Scientist: How does a small helical protein cover exposed hydrophobic side chains while accommodating the charges around them? That is the problem at this mostly helical site on the anti-sigma B factor antagonist from Bacillaceae.

The target sequence is: MLEINSTSVADKSMTVFLSGYIDITTASILTTYVEQLDELHHKTLSLNFKDVSFIDSTGIGAILKIIFSSQDQDFEVKLEEMSTELKDILEMVGVFRILEAVQRD

The starting minibinder, 90 residues long, is: SSSSEDRDALYSLIDSIIELFFVFHRRIMRMKKNGASDSEDEKEIKREIDQAFDDAEDEIDDSDISSKKRRLLKILLEHRRRRVYKLLNQ

Structure prediction before any mutation:
């Protein structure tokens, strides 16, 4: 199960709080939610992982898809409050490498 | 093509690159658990890793997505190749 809540932080940023599982059954919920967010152009989208208890390869794919879409729609992505375990998994997959590459362009 | 078709192609390539790592991860872990690896087995798996990642790079090059996205996919692919080799050499 995945619950998603968002809040606007000033005019230039939005935080999306993720709670629960990001896996094959919920990954499309996350990508669809972000796709339906309007007006991200020139803004920062922060994904908050504080309450994420599980993520698999499909869930990591969803994060990558959001990062790729940020280039098309011209917004910045930040990943916040990741556990040590989640950081290790994201480094292993190459998520931080892709995030760096998108931001230098 | 339309942006919807480009997005579908991109998403498929991302999923393929992620799956490629887990295929070899499972195979390497099985090989190490059995403790029966010799130099011929190591040569074979290295050749298969290189062939699979080279094939994936060719698929990226043949894709109909933007050059910026192809560059990002190649960065991801090469990162995953390095991780597979790191796992093999542990």
């Amino acid at each position: 199960m995945l619950e998603i809540n968002s809040t606007s932080v000033a005019d230039k940023s939005m935080t999306v709080f993720l709670s629960g599982y990001i896996d094959i059954t919920t990954a499309s919920i996350l990508t669809t939610y972000v796709e339906q967010l309007d007006e991200l152009h020139h803004k920062t989208l922060s994904l908050n992982f504080k309450d994420v208890s599980f993520i698999d390869s499909t869930g990591i794919g969803a994060i990558l898809k959001i990062i790729f879409s940020s280039q098309d729609q011209d917004f910045e992505v930040k990943l916040e409050e990741m556990s040590t375990e989640l950081k290790d998994i994201l480094e292993m997959v190459g998520v931080f490498r892709i995030l760096e590459a998108v931001q230098r362009d | 093509s339309s942006s919807s078709e480009d997005r579908d192609a991109l998403y498929s390539l991302i999923d393929s690159i992620i799956e490629l790592f887990f295929v070899f991860h499972r195979r390497i872990m099985r090989m190490k658990k059995n403790g029966a690896s010799d130099s011929e087995d190591e040569k074979e798996i290295k050749r298969e890793i290189d062939q699979a990642f080279d094939d994936a790079e060719d698929e990226i090059d043949d894709s109909d997505i933007s050059s910026k996205k192809r560059r990002l996919l190649k960065i991801l692919l090469e990162h995953r190749r390095r991780r597979v080799y790191k796992l093999l050499n542990q």

Colleague: Its first and third helices lie across target residues Leu64, Phe68, Met92 and Val93, with the target's charged Glu35, Lys65, Asp72 and Arg97 nearby. All structures and binding changes here are computed from modelled interfaces, not measured.

Scientist: What does Arg7Ile do in the binder's first helix?

Colleague: Computed binding is about unchanged, so the starting design remains the current lead. Arg7 only grazes target Glu35, and isoleucine finds no lasting partner, so little appears to be lost or gained.

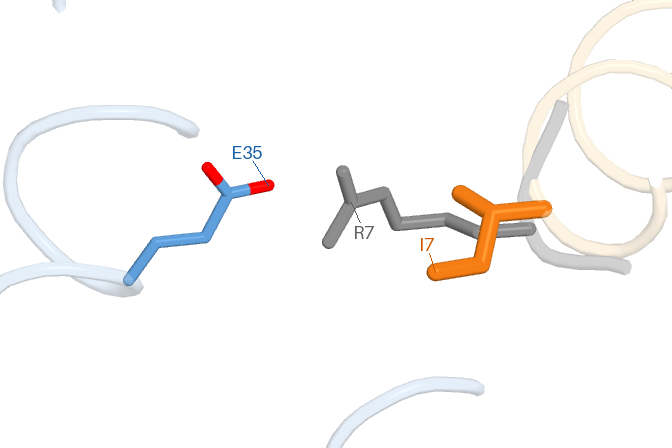
Arg7Ile near target Glu35, with the old side chain gray, the new one orange and target residues blue. Each close-up shows one of several predicted models, with close polar atoms joined by dashes; some don't hold up in repeat predictions, and the text doesn't count them.

Scientist: What about Ile14Asp, Phe21His and Leu73Met together?

Colleague: That design is far inferior by the score. Binder Ile14 rests against target Leu64, Lys65 and Phe68, whereas aspartate reaches only Leu64. The new histidine and methionine keep their respective target partners, Met92 and Phe68, but binder Asp15 loses its salt bridge to Lys65, and binder Ile18 leaves Leu64. Burying a charge at position 14 is a plausible cause, though it isn't isolated.

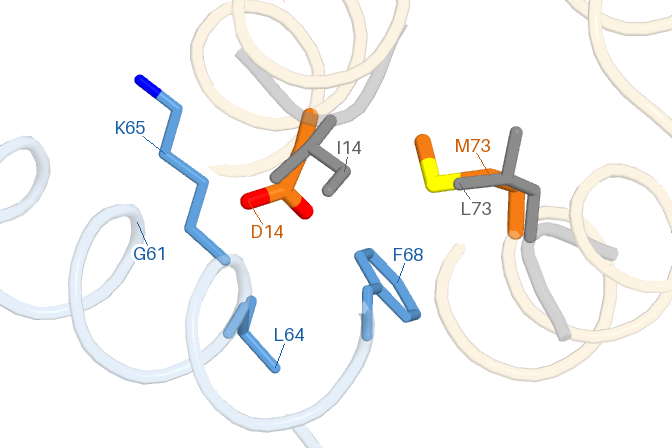
Ile14Asp and Leu73Met with target Gly61, Leu64, Lys65 and Phe68.

Scientist: And Leu73Asp, Ile75Ala and Arg83Gln, in the third helix?

Colleague: The calculation strongly disfavors them. In the current lead, Leu73 touches target Phe68, Ile75 meets target Arg97 and Ile98, and Arg83 lies against target Met92. The variant cannot be placed reliably, so a loss of nonpolar packing is only an inference.

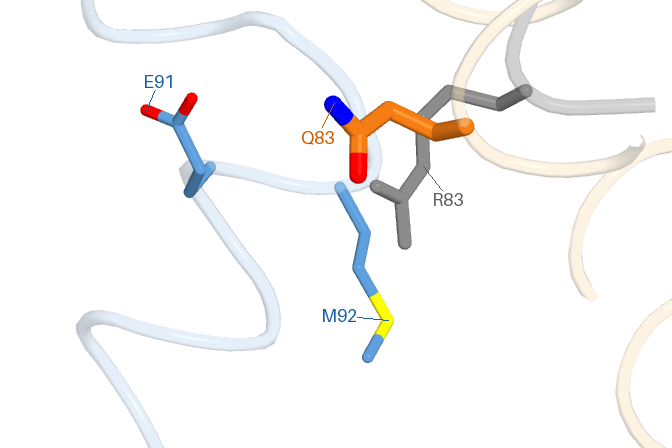
Arg83Gln with target Glu91 and Met92.

Scientist: How does Tyr11Lys fare?

Colleague: Computed binding goes down sharply. The tyrosine hydrogen-bonds to target Glu35 and leans on target Lys65. The variant's arrangement is uncertain, but replacing a ring with a positive charge beside Lys65 could sacrifice packing and add repulsion.

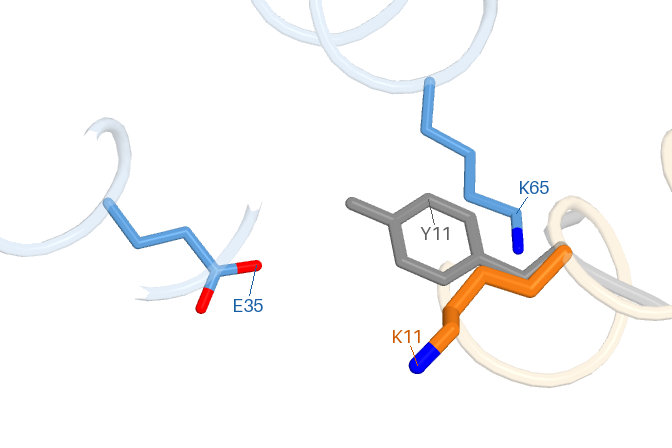
Tyr11Lys with target Glu35 and Lys65.

Scientist: How about Asp6Glu with Tyr11Trp?

Colleague: This design is superior by the score and becomes the current lead. Tryptophan gives up tyrosine's hydrogen bond but spreads across target Thr31, Glu35 and Lys65. Neither acid at binder position 6 has a steady partner. The broader ring is thus the likelier contributor, though the substitutions aren't separated. Even polar target residues offer carbon surfaces for a ring to cover.

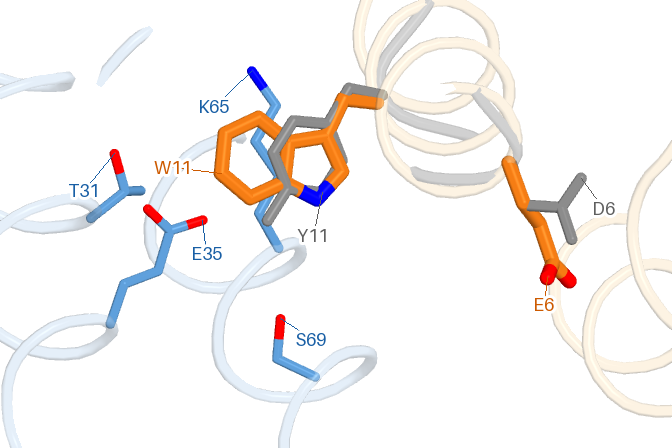
Tyr11Trp and Asp6Glu with target Thr31, Glu35, Lys65 and Ser69.

Scientist: What happens with Ile75Pro on that background?

Colleague: It is expected to hurt badly. Isoleucine contacts target Arg97 and Ile98, while proline holds neither. Binder Arg71 also loses a salt bridge to target Asp105, binder Leu76 leaves target Leu64, and binder His79 loses its hydrogen bond to the target's Glu91 backbone. Proline lacks the amide hydrogen that a helix uses, so these scattered losses suggest a distorted third helix.

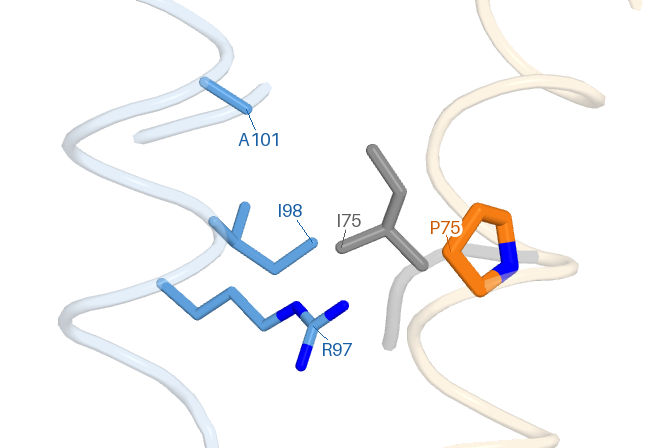
Ile75Pro with target Arg97, Ile98 and Ala101.

Scientist: And Leu76Phe, one residue along?

Colleague: Computed binding drops steeply. The ring keeps leucine's contacts with target Leu64, Gly94 and Ile98 and adds Val93. Binder His25 and His79 also gain contact with target Met92 and Arg97, respectively. However, binder Ile75 separates from Arg97 and Ile98, and His79 loses its bond to the target's Glu91 backbone. The extra bulk may displace its neighbors, so new contacts need not mean a better fit.

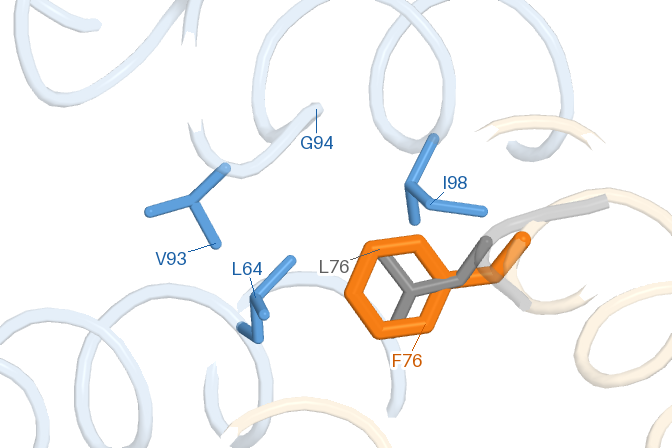
Leu76Phe with target Leu64, Val93, Gly94 and Ile98.

Scientist: Suppose Leu76Phe comes with Leu10Ile and Arg80Lys?

Colleague: The combination is heavily disfavored by the calculation. In the current lead, Leu10 touches target Phe68, and Arg80 both rests on target Val93 and hydrogen-bonds to its backbone. No dependable arrangement emerges for the variant. Leu76Phe could suffice to explain the drop, leaving the other substitutions unjudged.

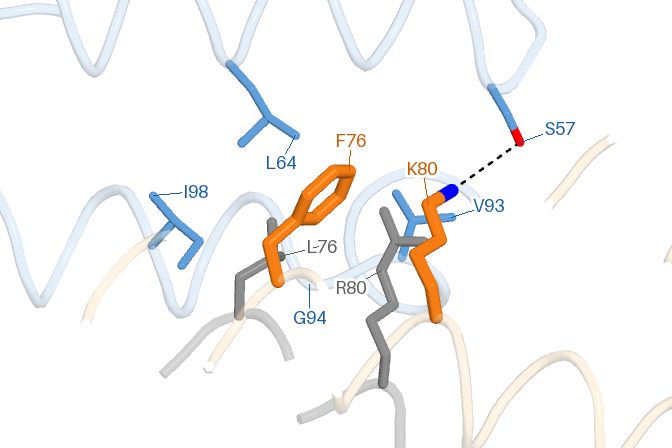
Leu76Phe and Arg80Lys with target Ser57, Leu64, Val93, Gly94 and Ile98.

Scientist: What do Ile14Leu and Ile18Tyr give?

Colleague: A design far inferior by the score. Both isoleucines meet target Leu64, with Ile14 also touching target Lys65 and Phe68, and Ile18 target Ser57. Tyrosine may be too large, or leucine the wrong shape, but the new contacts are too uncertain to tell.

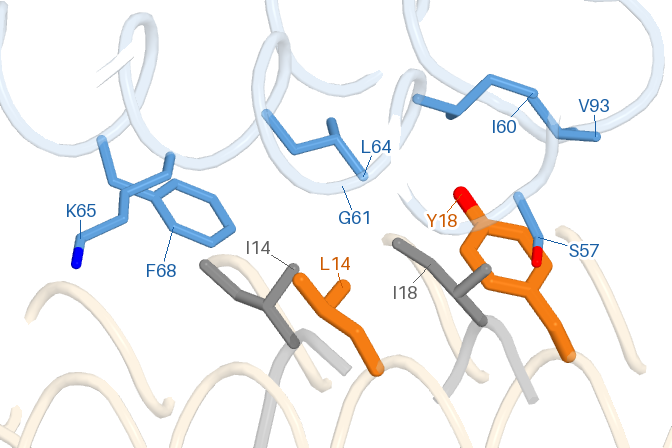
Ile18Tyr and Ile14Leu with target residues including Ser57, Leu64, Lys65 and Phe68.

Scientist: And Ile18Val, Asp64Arg and Val84Leu?

Colleague: Computed binding goes up, and all three carry forward in the current lead. Valine keeps target Ser57 but releases target Leu64, which binder Leu76 also leaves, while binder Phe21 gains target Val93. Binder positions 64, in a loop, and 84, in the third helix, have no steady target contact before or after. A smaller residue at 18 may let the helix settle differently, but the contacts don't establish the cause.

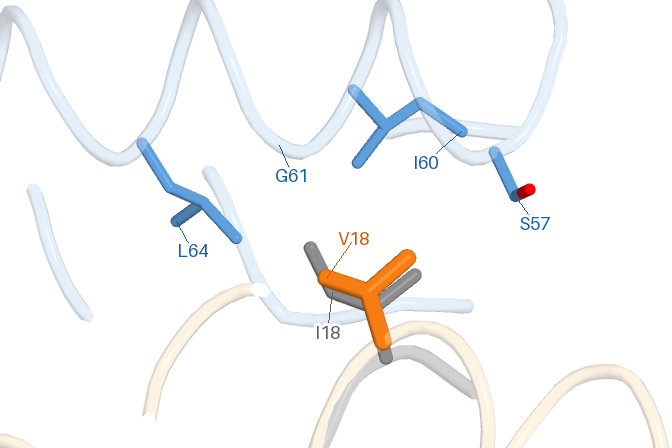
Ile18Val with target Ser57, Ile60, Gly61 and Leu64.

Scientist: What is the effect of Leu73Trp?

Colleague: It is expected to hurt considerably. Tryptophan touches target Phe68 as leucine does, but binder Trp11 loses target Glu35, and the bridge from binder Arg71 to target Asp105 breaks. Such separated losses suggest that the large ring shifts the whole binder.

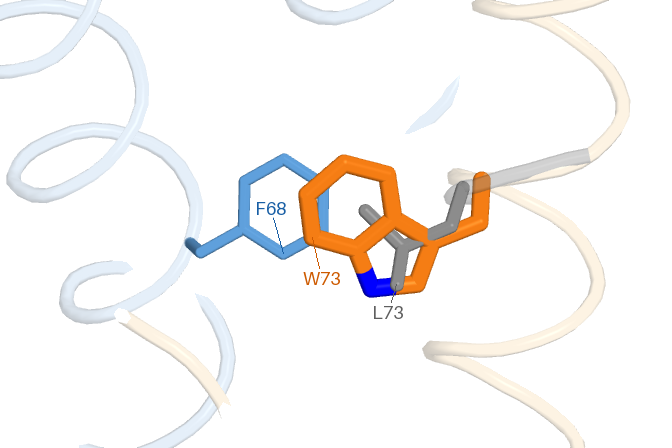
Leu73Trp with target Phe68.

Scientist: How do Leu10Arg and Leu72Lys fare?

Colleague: Computed binding goes down a long way. Both positions still touch target Phe68, and position 72 retains target Ala101 and Val102. The arginine even adds a salt bridge to target Asp72, and the lysine one to target Asp105. Contacts alone don't explain the drop; perhaps those bridges cannot repay the cost of stripping water from charges beside a hydrophobic patch.

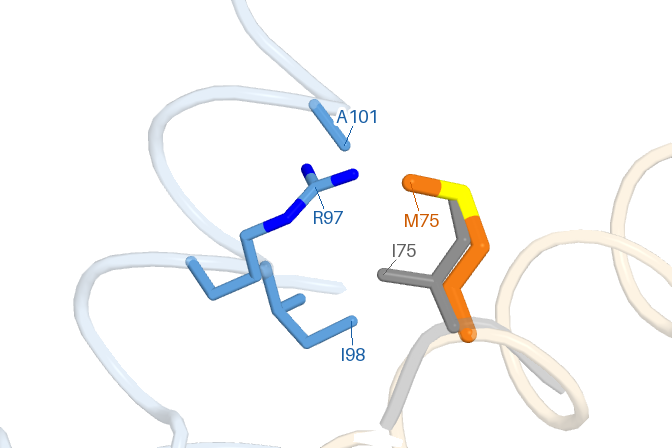
Ile75Met with target Arg97, Ile98 and Ala101.

Scientist: That pair concerns the Phe68 patch. What of Val18Lys, Phe22Asn and Ile75Met, a design that precedes it, from the same current lead?

Colleague: The calculation strongly disfavors it. Binder Val18 touches target Ser57, Phe22 covers target Ser57, Ile60 and Val93, and Ile75 meets target Arg97 and Ile98. The variant has no trustworthy placement. Polar replacements at 18 and 22 plausibly suit this largely nonpolar surface poorly, much as Leu10Arg and Leu72Lys may suit theirs, though methionine could contribute.

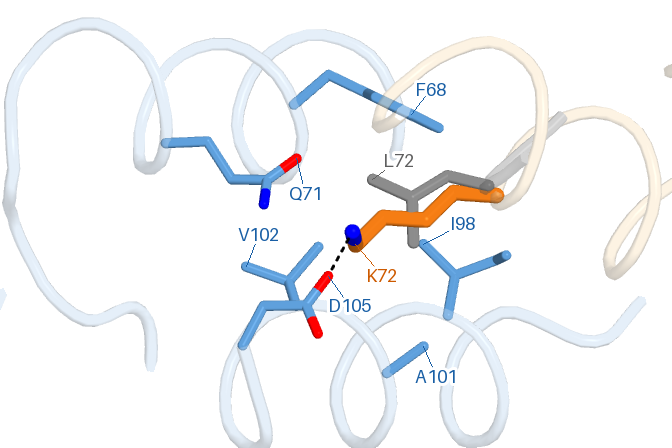
Leu72Lys with target Phe68, Ala101, Val102 and Asp105.

Scientist: What does His79Glu do?

Colleague: It is favored by the calculation and joins the current lead. Histidine rests on target Gly94 and hydrogen-bonds to the backbone of target Glu91, Met92 and Gly94. Glutamate instead lies along target Arg97 and forms a salt bridge with it. Binder Ile14 gains target Gly61, Val18 gains target Val93, and Glu19 hydrogen-bonds to target Ser57, while Ile75 leaves target Ile98. Both charge pairing and the wider adjustment may contribute.

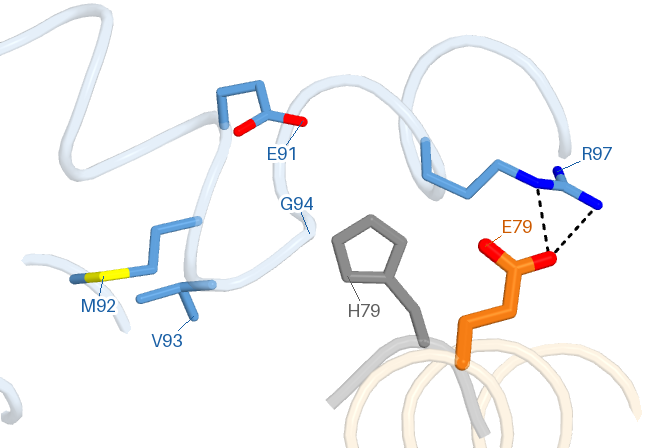
His79Glu with target Glu91, Met92, Val93, Gly94 and Arg97.

Scientist: And His25Tyr, in the first helix?

Colleague: It is about level by the score, so the current lead stands. Either ring rests on target Met92, and binder Phe22 loses its contact with that methionine at no evident net cost.

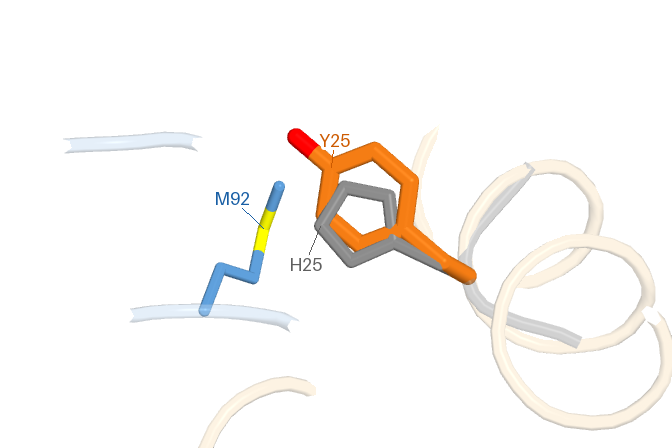
His25Tyr with target Met92.

Scientist: What if His25Tyr comes with Arg80Gln and Tyr85His?

Colleague: Computed binding hardly moves, and none is kept. Tyr25 only brushes target Met92, and binder position 85 stays off the interface. Glutamine preserves arginine's packing and backbone bond at target Val93, but not its bond to Met92. Binder Phe22 leaves Met92, and Glu79 loses its bridge to target Arg97. New contacts may compensate: binder Val18, Ile75 and Arg83 meet target Ile60, Ile98 and Glu91, respectively.

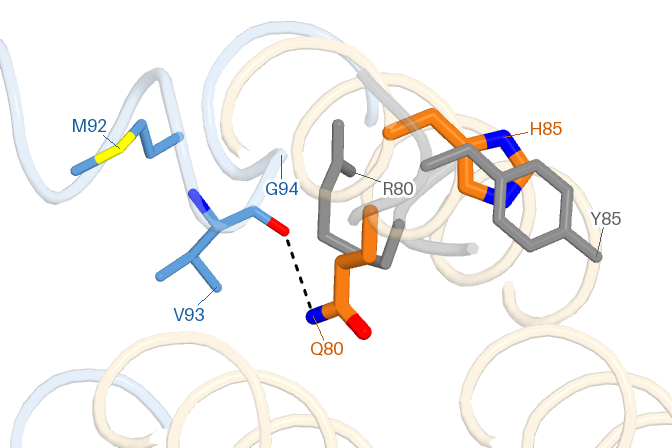
Arg80Gln and Tyr85His with target Met92, Val93 and Gly94.

Scientist: How about Glu42Lys, Asp62Arg and Leu87Phe?

Colleague: The calculation is essentially indifferent, leaving the current lead in place. Positions 42 and 62 in the binder's second helix and 87 in its third make no lasting target contact either way, which probably explains it.

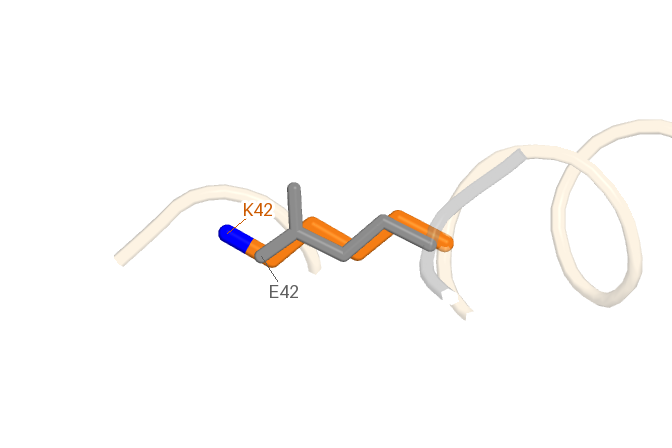
Glu42Lys, with no target residue close enough to draw.

Scientist: Which design is best overall?

Colleague: The one carrying Asp6Glu, Tyr11Trp, Ile18Val, Asp64Arg, His79Glu and Val84Leu. It is far superior to the start by the score, and its interface is predicted with confidence.

Its sequence is: SSSSEERDALWSLIDSIVELFFVFHRRIMRMKKNGASDSEDEKEIKREIDQAFDDAEDEIDDSRISSKKRRLLKILLEERRRRLYKLLNQ

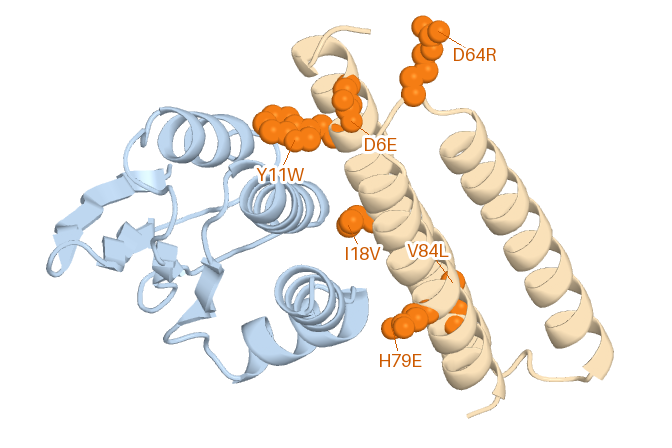
The final complex, with the target pale blue, the binder pale orange and side chains that differ from the start as orange spheres.

Scientist: What does this target want from a binder, then?

Colleague: The predictions favor a closely fitted hydrophobic center. Binder Leu10, Ile14, Leu72 and Leu73 surround target Phe68, while Val18, Phe21 and Phe22 cover the region around target Val93. Binder Ile75 and Leu76 meet target Arg97 and Ile98. A broad aromatic ring at 11 and a small nonpolar residue at 18 appear in favored designs, though alongside other substitutions.

At the edge, the predictions favor glutamate at binder position 79, facing target Arg97. Binder Arg7, Asp15, Lys69 and Arg83 pair with target Glu35, Lys65, Asp72 and Glu91, although Arg7 is replaceable in the starting design. The predictions argue against lysine at 11, proline at 75 and aromatic bulk at 73 or 76. Combined substitutions also caution against charged or polar side chains in the hydrophobic center, even when they form new salt bridges.